Antibody Fv mutations against an HTH LytTR-type domain

The target was an HTH LytTR-type domain-containing protein from the Terrabacteria group: MVEAYDPQEAQQAALPFKIPVRLEGKVALINPADILFADAEEGRAFLQTYEGRLPTQFTLAELEERLARSGFFRAHRSYLVNLQHVKEVIPYTRNSFSLRLDDAENTEIPLSKSAAGELRALLGY

Starting Fv, numbered sequentially along its heavy (H:) and light (L:) chains: VH: EVQLVQSGAEVKKPGASVKVSCKASGYTFTSDDMHWVRQAPGQGLEWIGGIDPGDGEAFYRRKFQGRVTMTADTSTSTVYMELSSLRSEDTAVYYCAREDDDDHSFDYWGQGTLVTVSS VL: DVQVTQSPSSLSASVGDRVTITCRSSESPDPRSRFQPVSWYLHKPGKAPQLLIYEVSHRASGVPDRFSGSGSGTDFTLTISSLQPEDFATYYCQQHLGDLYTFGQGTKVEIK

The two are predicted to dock like this:
Amino acid sequence: MVEAYDPQEAQQAALPFKIPVRLEGKVALINPADILFADAEEGRAFLQTYEGRLPTQFTLAELEERLARSGFFRAHRSYLVNLQHVKEVIPYTRNSFSLRLDDAENTEIPLSKSAAGELRALLGY
Amino acid sequence: EVQLVQSGAEVKKPGASVKVSCKASGYTFTSDDMHWVRQAPGQGLEWIGGIDPGDGEAFYRRKFQGRVTMTADTSTSTVYMELSSLRSEDTAVYYCAREDDDDHSFDYWGQGTLVTVSS
Amino acid sequence: DVQVTQSPSSLSASVGDRVTITCRSSESPDPRSRFQPVSWYLHKPGKAPQLLIYEVSHRASGVPDRFSGSGSGTDFTLTISSLQPEDFATYYCQQHLGDLYTFGQGTKVEIK
Repeated sequence: MVEAYDPQEAQQAALPFKIPVRLEGKVALINPADILFADAEEGRAFLQTYEGRLPTQFTLAELEERLARSGFFRAHRSYLVNLQHVKEVIPYTRNSFSLRLDDAENTEIPLSKSAAGELRALLGY
Repeated sequence: EVQLVQSGAEVKKPGASVKVSCKASGYTFTSDDMHWVRQAPGQGLEWIGGIDPGDGEAFYRRKFQGRVTMTADTSTSTVYMELSSLRSEDTAVYYCAREDDDDHSFDYWGQGTLVTVSS
Repeated sequence: DVQVTQSPSSLSASVGDRVTITCRSSESPDPRSRFQPVSWYLHKPGKAPQLLIYEVSHRASGVPDRFSGSGSGTDFTLTISSLQPEDFATYYCQQHLGDLYTFGQGTKVEIK
């Protein structure tokens, strides 16, 4: 049973690490598993979910800290990606790489040179 | 406040070697590759090669393979480029330039070092 | 080998003119990726080169919005919408393909 494998960690991650997003008339609590990536635009951080792009009250650095135990990785100064949704690392040039996500759009996220080295070390490839 | 400060002008005879330094400040030295670009009189910019100061791995344009050596000293945040077997065609202004970690552009440049090769 | 060719090699223009410089490479980026490593630099005599545009179309910090970049595949363009006296310089495009960082031959812009 996969769900019994780590029920305490999953429950703790959901409660302390859900991301509050203010929507008109409510606050939505977003599960990290539903987030493909976060990005920064004009000083604001946004969450890309399967159901849409959501503004947040957080900086990308604050989101990185909140999502640190949920499999998120700082791929680029402007992108924080959920590694559970990454299917490939695509070489582009000598020092340029991208991450292809497993969503329907096959979204590509840029990977900095330093992040490429960190990801290689983290994943063992 | 990123600054790249290069060593001073050099005058060399054909067949000699020259070693130009580039001291970096204002950022984490090992986070970004450092490149060398030259411009001979009346000519355009020409890329020579680069180095990853984090692991010391250097990579060179084929034209310069065998004549150029790039090294990095992390204790002084300094990159060096040594060009050997100098010819008059190597007379140029030599620039160091930092490759930005995220977008791979050369975002900061040194002031340039004139190397003159004359008999 | 990657070849990068700019056009024109030189031009003269008046303050206020719209200036267009083109850059063509012999190779295009990896088709599996949408990112394109094309940069534009300004170089004045006696000064270090200055980054203007990275990744085809993004202005570097502090670069005026009269500078813009565009293009795809093997063909790229730098545009100066209203030329200013401080814009006389030589402009270089650069591509980073494979292990090579290749500059175009440069375009000298002279102000009348």

All structures and binding changes here came from a model's prediction of each variant's interface, not from measurement.

Round 1. H:Ser31 to Asp, in CDR-H1, was a predicted gain and became the parent. The serine had grazed target Lys113, while the aspartate had no stable partner, so local contacts did not explain the gain. Elsewhere, L:Asp30 formed a salt bridge with target Arg100, and L:Gly98 a backbone hydrogen bond with target Tyr92.

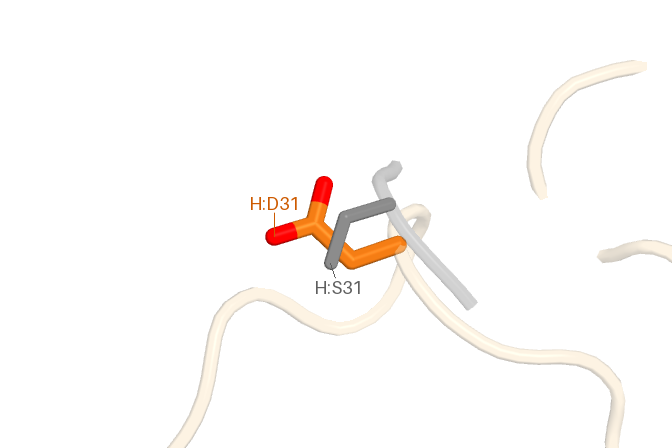
H:Ser31 to Asp, with the old side chain gray and the new one orange; target residues, blue in other close-ups, are too distant to appear. The close-ups each come from a single predicted structure, whose polar contacts are dashed; a bond that most other predictions lack is treated as absent in the text.

Round 2. L:Leu97 to Gln, in CDR-L3, was expected to hurt and was dropped. The leucine had lightly touched target Tyr92 and Thr93, whereas the more polar glutamine held no lasting contact. CDR-H3 also lost a backbone hydrogen bond to target Lys113.

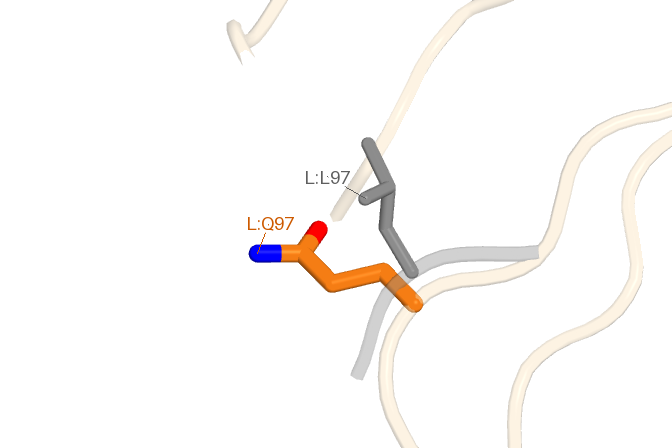
L:Leu97 to Gln, with the parent overlaid on the new pose and no target residue in range.

Round 3. The calculation disfavored H:Glu57 to His, in CDR-H2, and the parent stayed. A salt bridge with target Arg94 gave way to simple packing. Histidine is mostly neutral, so the lost charge pairing probably contributed.

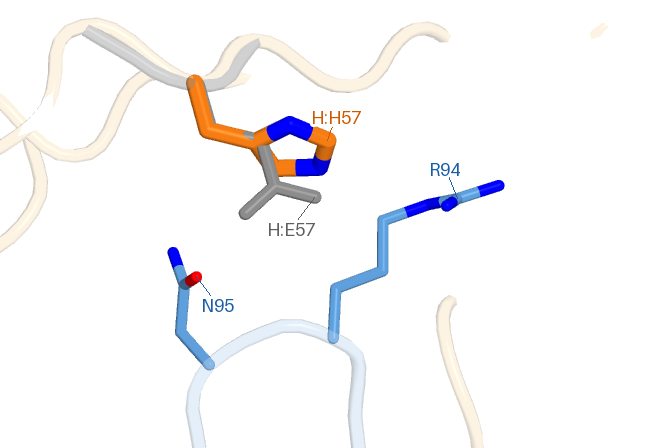
H:Glu57 to His near target Arg94 and Asn95, with the parent overlaid on the new pose.

Round 4. H:Asp102 to Glu, in CDR-H3, was expected to reduce affinity and was not kept. Both side chains lay against target His76, Arg77 and Ser112, but glutamate lost the Arg77 salt bridge while adding a hydrogen bond from its backbone to His76. The extra methylene may have carried the charge out of position.

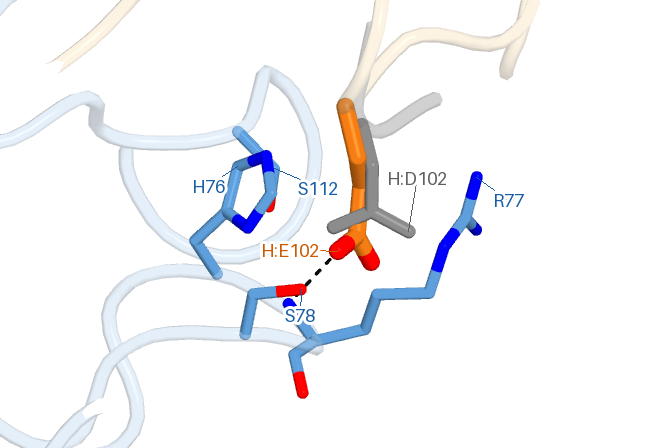
H:Asp102 to Glu among target His76, Arg77, Ser78 and Ser112.

Round 5. L:Arg32 to Thr, in CDR-L1, left predicted binding about the same, and the parent was retained. Arginine had only skimmed target Arg100, Glu105, Asn106 and Glu108, and threonine still brushed Arg100. Such marginal contacts apparently left little to lose.

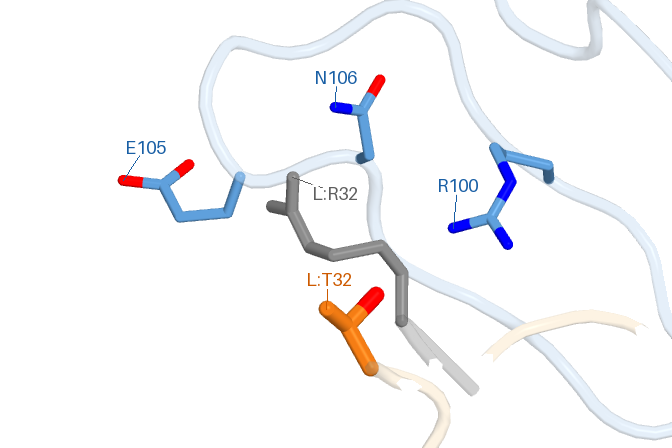
L:Arg32 to Thr near target Arg100, Glu105 and Asn106.

Round 6. H:Glu57 to Tyr made the Fv less likely to bind, by the model, and was discarded. Like histidine, tyrosine rested against target Arg94 in place of the salt bridge, although H:Asp55 now paired with that arginine. Both results suggested that an acid suited this position better than a ring.

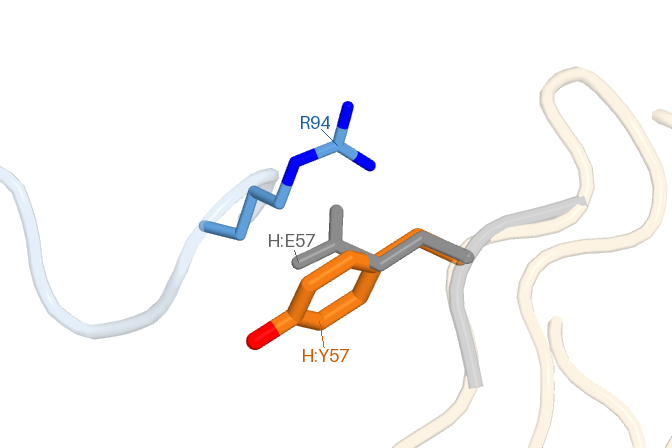
H:Glu57 to Tyr beside target Arg94, with the parent overlaid on the new pose.

Round 7. L:Tyr101 to Glu, in CDR-L3, was a predicted loss, leaving the parent unchanged. Glancing contacts with target Arg94 and Asn95 became a salt bridge to Arg94, but H:Asp33 lost its hydrogen bond to Asn95, and CDR-H3 contacts rearranged. The ring may have supported neighboring loops in a way the new charge pair could not replace.

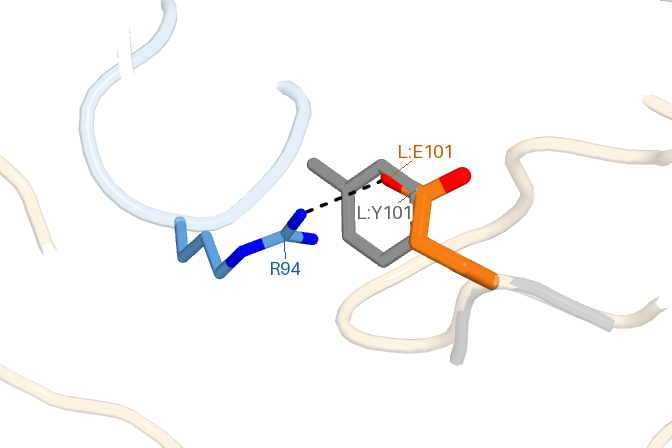
L:Tyr101 to Glu beside target Arg94, with the parent overlaid on the new pose.

Round 8. H:Asp100 to Glu, in CDR-H3, was disfavored by the calculation and set aside. Its salt bridge with target Arg77 survived, but H:Asp101 lost its backbone bond to target Lys113, and H:Asp102 and H:His104 lost packing against target Ser112 and Ser96, respectively. The longer side chain possibly disturbed the rest of the loop.

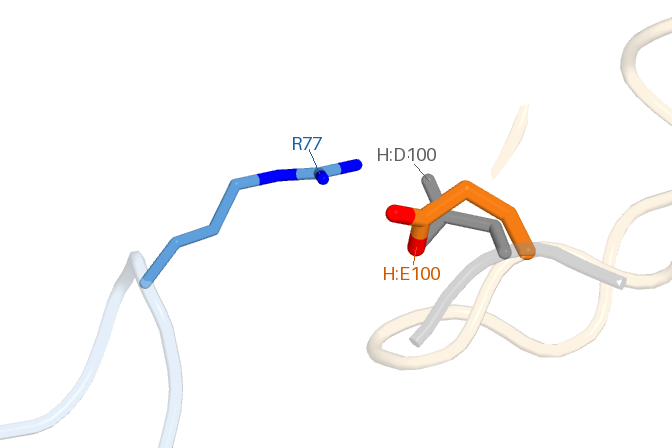
H:Asp100 to Glu beside target Arg77.

Round 9. L:Phe35 to Ile, in CDR-L1, was expected to enhance affinity and was carried into the parent. Isoleucine preserved the packing against target Tyr92 and Pro110 and also reached Glu108, suggesting that a smaller, branched hydrophobe fitted this patch better. H:Asp52 and H:Phe59 gained contacts with target Asn95. The salt bridge from H:Glu57 to target Arg94 disappeared, so it was apparently not indispensable.

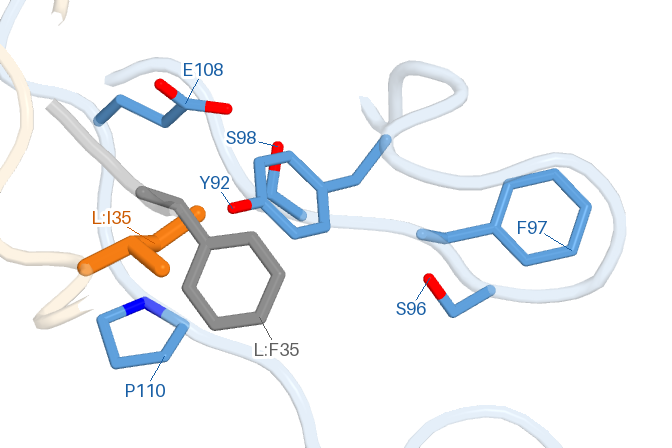
L:Phe35 to Ile among target Tyr92, Ser96, Phe97, Ser98, Glu108 and Pro110.

Round 10. L:Pro37 to Ser, in CDR-L1, brought a large predicted loss and was rejected. Proline had made only faint contact with target Tyr92, and serine made no steady one, too small a difference to explain the result. Proline restricts the backbone and may have held the loop in shape: nearby, L:Asp30 lost its salt bridge to target Arg100, and L:Arg32 its packing against target Glu105.

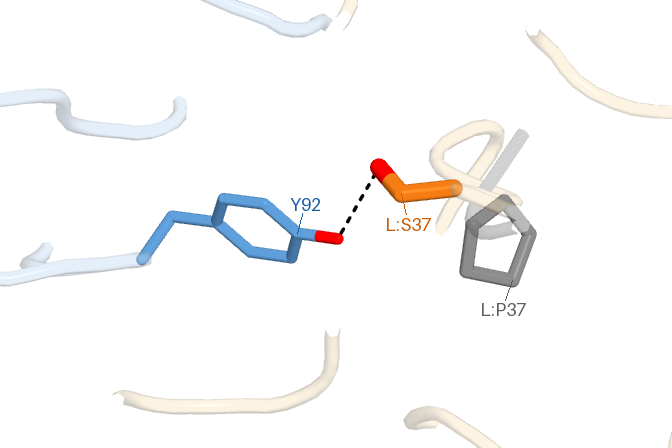
L:Pro37 to Ser near target Tyr92.

Round 11. H:Asp102 to Asn was expected to hurt, so aspartate stayed. The neutral amide kept the hydrogen bonds to target His76 and Arg77 but gave up the Arg77 salt bridge and the packing against Ser112. Together with round 4, this suggested that both charge and short reach mattered here.

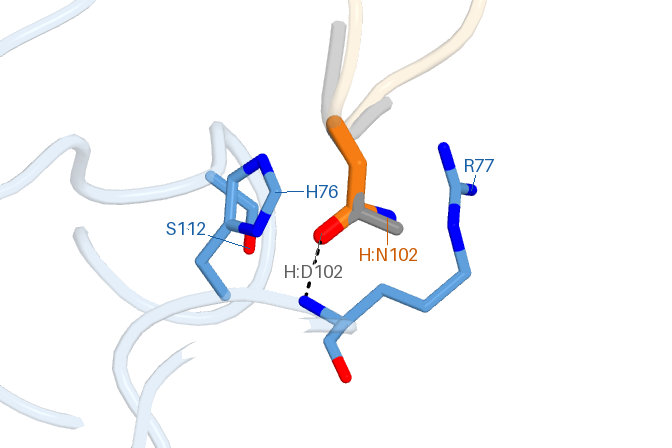
H:Asp102 to Asn among target His76, Arg77 and Ser112.

Round 12. H:Phe59 to Gln, in CDR-H2, was neither favored nor disfavored by the calculation and was not adopted. The ring had rested on target Arg94 and Asn95, while glutamine merely grazed Arg94. Either that packing was worth little, or a new contact between H:His104 and target Tyr92 compensated.

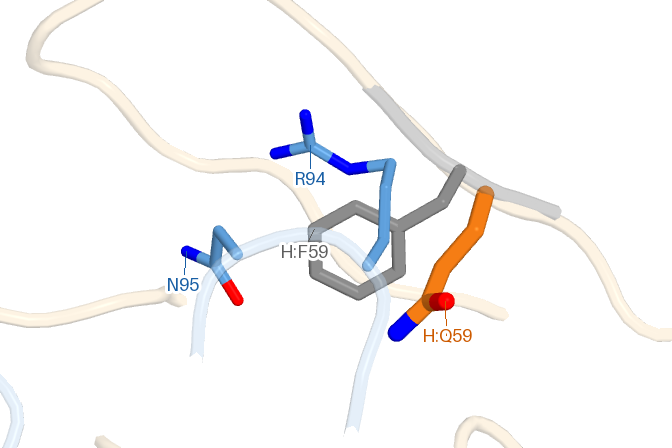
H:Phe59 to Gln near target Arg94 and Asn95.

Round 13. With L:Glu55 to Thr, in CDR-L2, the Fv was less likely to bind, by the model, and the parent stood. Glutamate had made a hydrogen bond to target His76 and a salt bridge to Arg77, and the shorter, neutral threonine made neither. The binding pose shifted, suggesting that this acid had helped to anchor it.

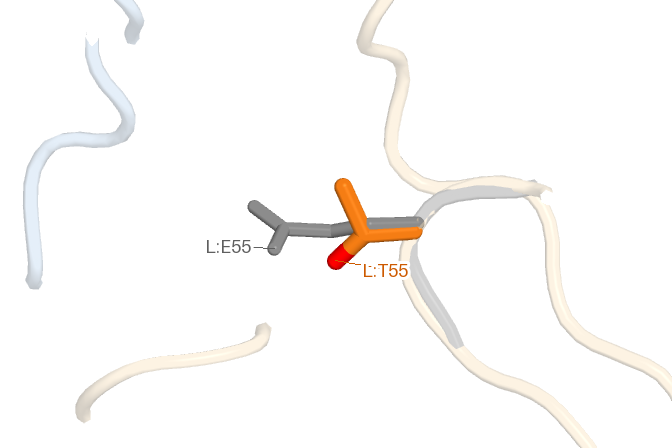
L:Glu55 to Thr, with the parent overlaid on the new pose and no target residue in range.

Round 14. L:Arg32 to Thr, repeated on the current parent, gave no clear predicted change and was not kept. Threonine removed a positive charge close to target Arg100 while preserving packing against Glu105 and a backbone-to-backbone hydrogen bond with Glu108. Those contacts apparently did not require arginine.

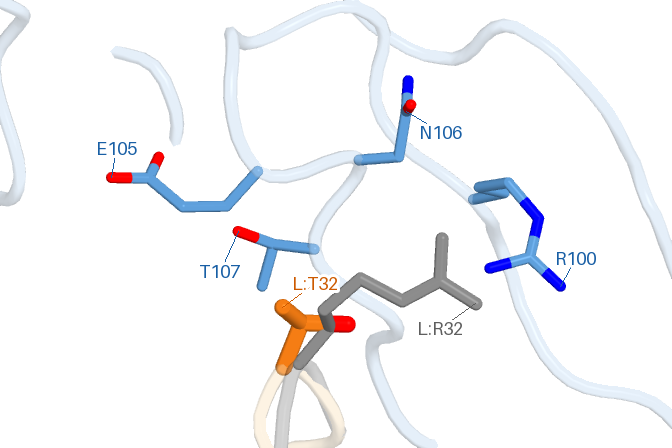
L:Arg32 to Thr near target Arg100, Glu105, Asn106 and Thr107.

Round 15. L:Leu100 to Asp, in CDR-L3, was expected to help and joined the parent. Leucine had had no stable target contact, whereas aspartate formed a salt bridge with target Arg94, plausibly supplying the acidic partner missing since round 9. The backbone of L:Asp99 also hydrogen-bonded to that arginine, and H:His104 settled against target Tyr92.

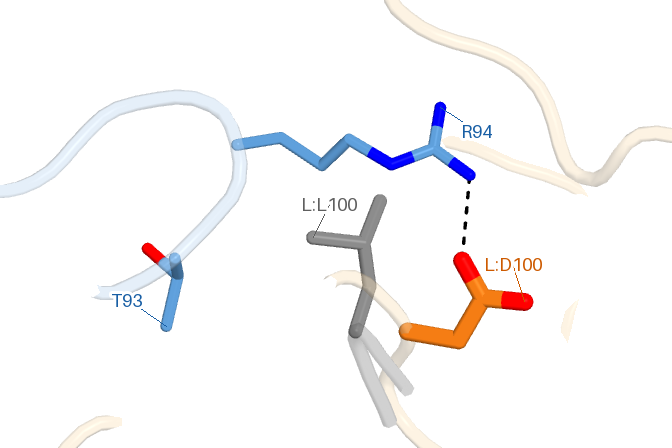
L:Leu100 to Asp beside target Thr93 and Arg94.

The best design combined H:Ser31 to Asp, L:Phe35 to Ile and L:Leu100 to Asp, for a large predicted gain over the start and a confidently modelled interface: VH: EVQLVQSGAEVKKPGASVKVSCKASGYTFTDDDMHWVRQAPGQGLEWIGGIDPGDGEAFYRRKFQGRVTMTADTSTSTVYMELSSLRSEDTAVYYCAREDDDDHSFDYWGQGTLVTVSS VL: DVQVTQSPSSLSASVGDRVTITCRSSESPDPRSRIQPVSWYLHKPGKAPQLLIYEVSHRASGVPDRFSGSGSGTDFTLTISSLQPEDFATYYCQQHLGDDYTFGQGTKVEIK

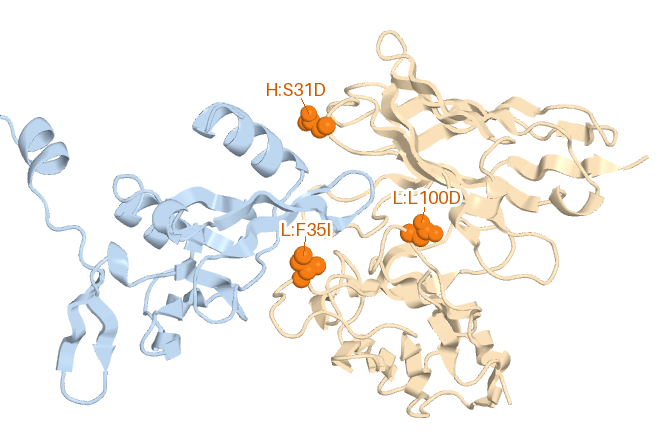
The final complex, with the target pale blue, the binder pale orange and the mutated side chains as orange spheres.

Overall, the predictions favored well-placed acids facing the target's basic residues. Target Arg77 paired with H:Asp100, H:Asp102 and H:Asp103, while L:Glu55 held the adjacent His76. Target Lys113 paired with H:Asp33 and H:Asp52 and bonded to the backbone of H:Asp101, and target Arg94 paired with L:Asp100. The patch around target Tyr92 and Pro110 preferred the branched hydrophobe L:Ile35 to phenylalanine, with L:Pro37 probably shaping the loop. L:Arg32 tolerated threonine, and H:Phe59 tolerated glutamine.

The predictions argued most strongly against replacing L:Pro37 with serine. They also disfavored lengthening H:Asp100 or H:Asp102, removing the charge of H:Asp102 or L:Glu55, and swapping H:Glu57 for a ring while it paired with target Arg94. Lightly contacting residues were not necessarily free to change: polar replacements for L:Leu97 and L:Tyr101 were both predicted losses, even though the latter added a salt bridge.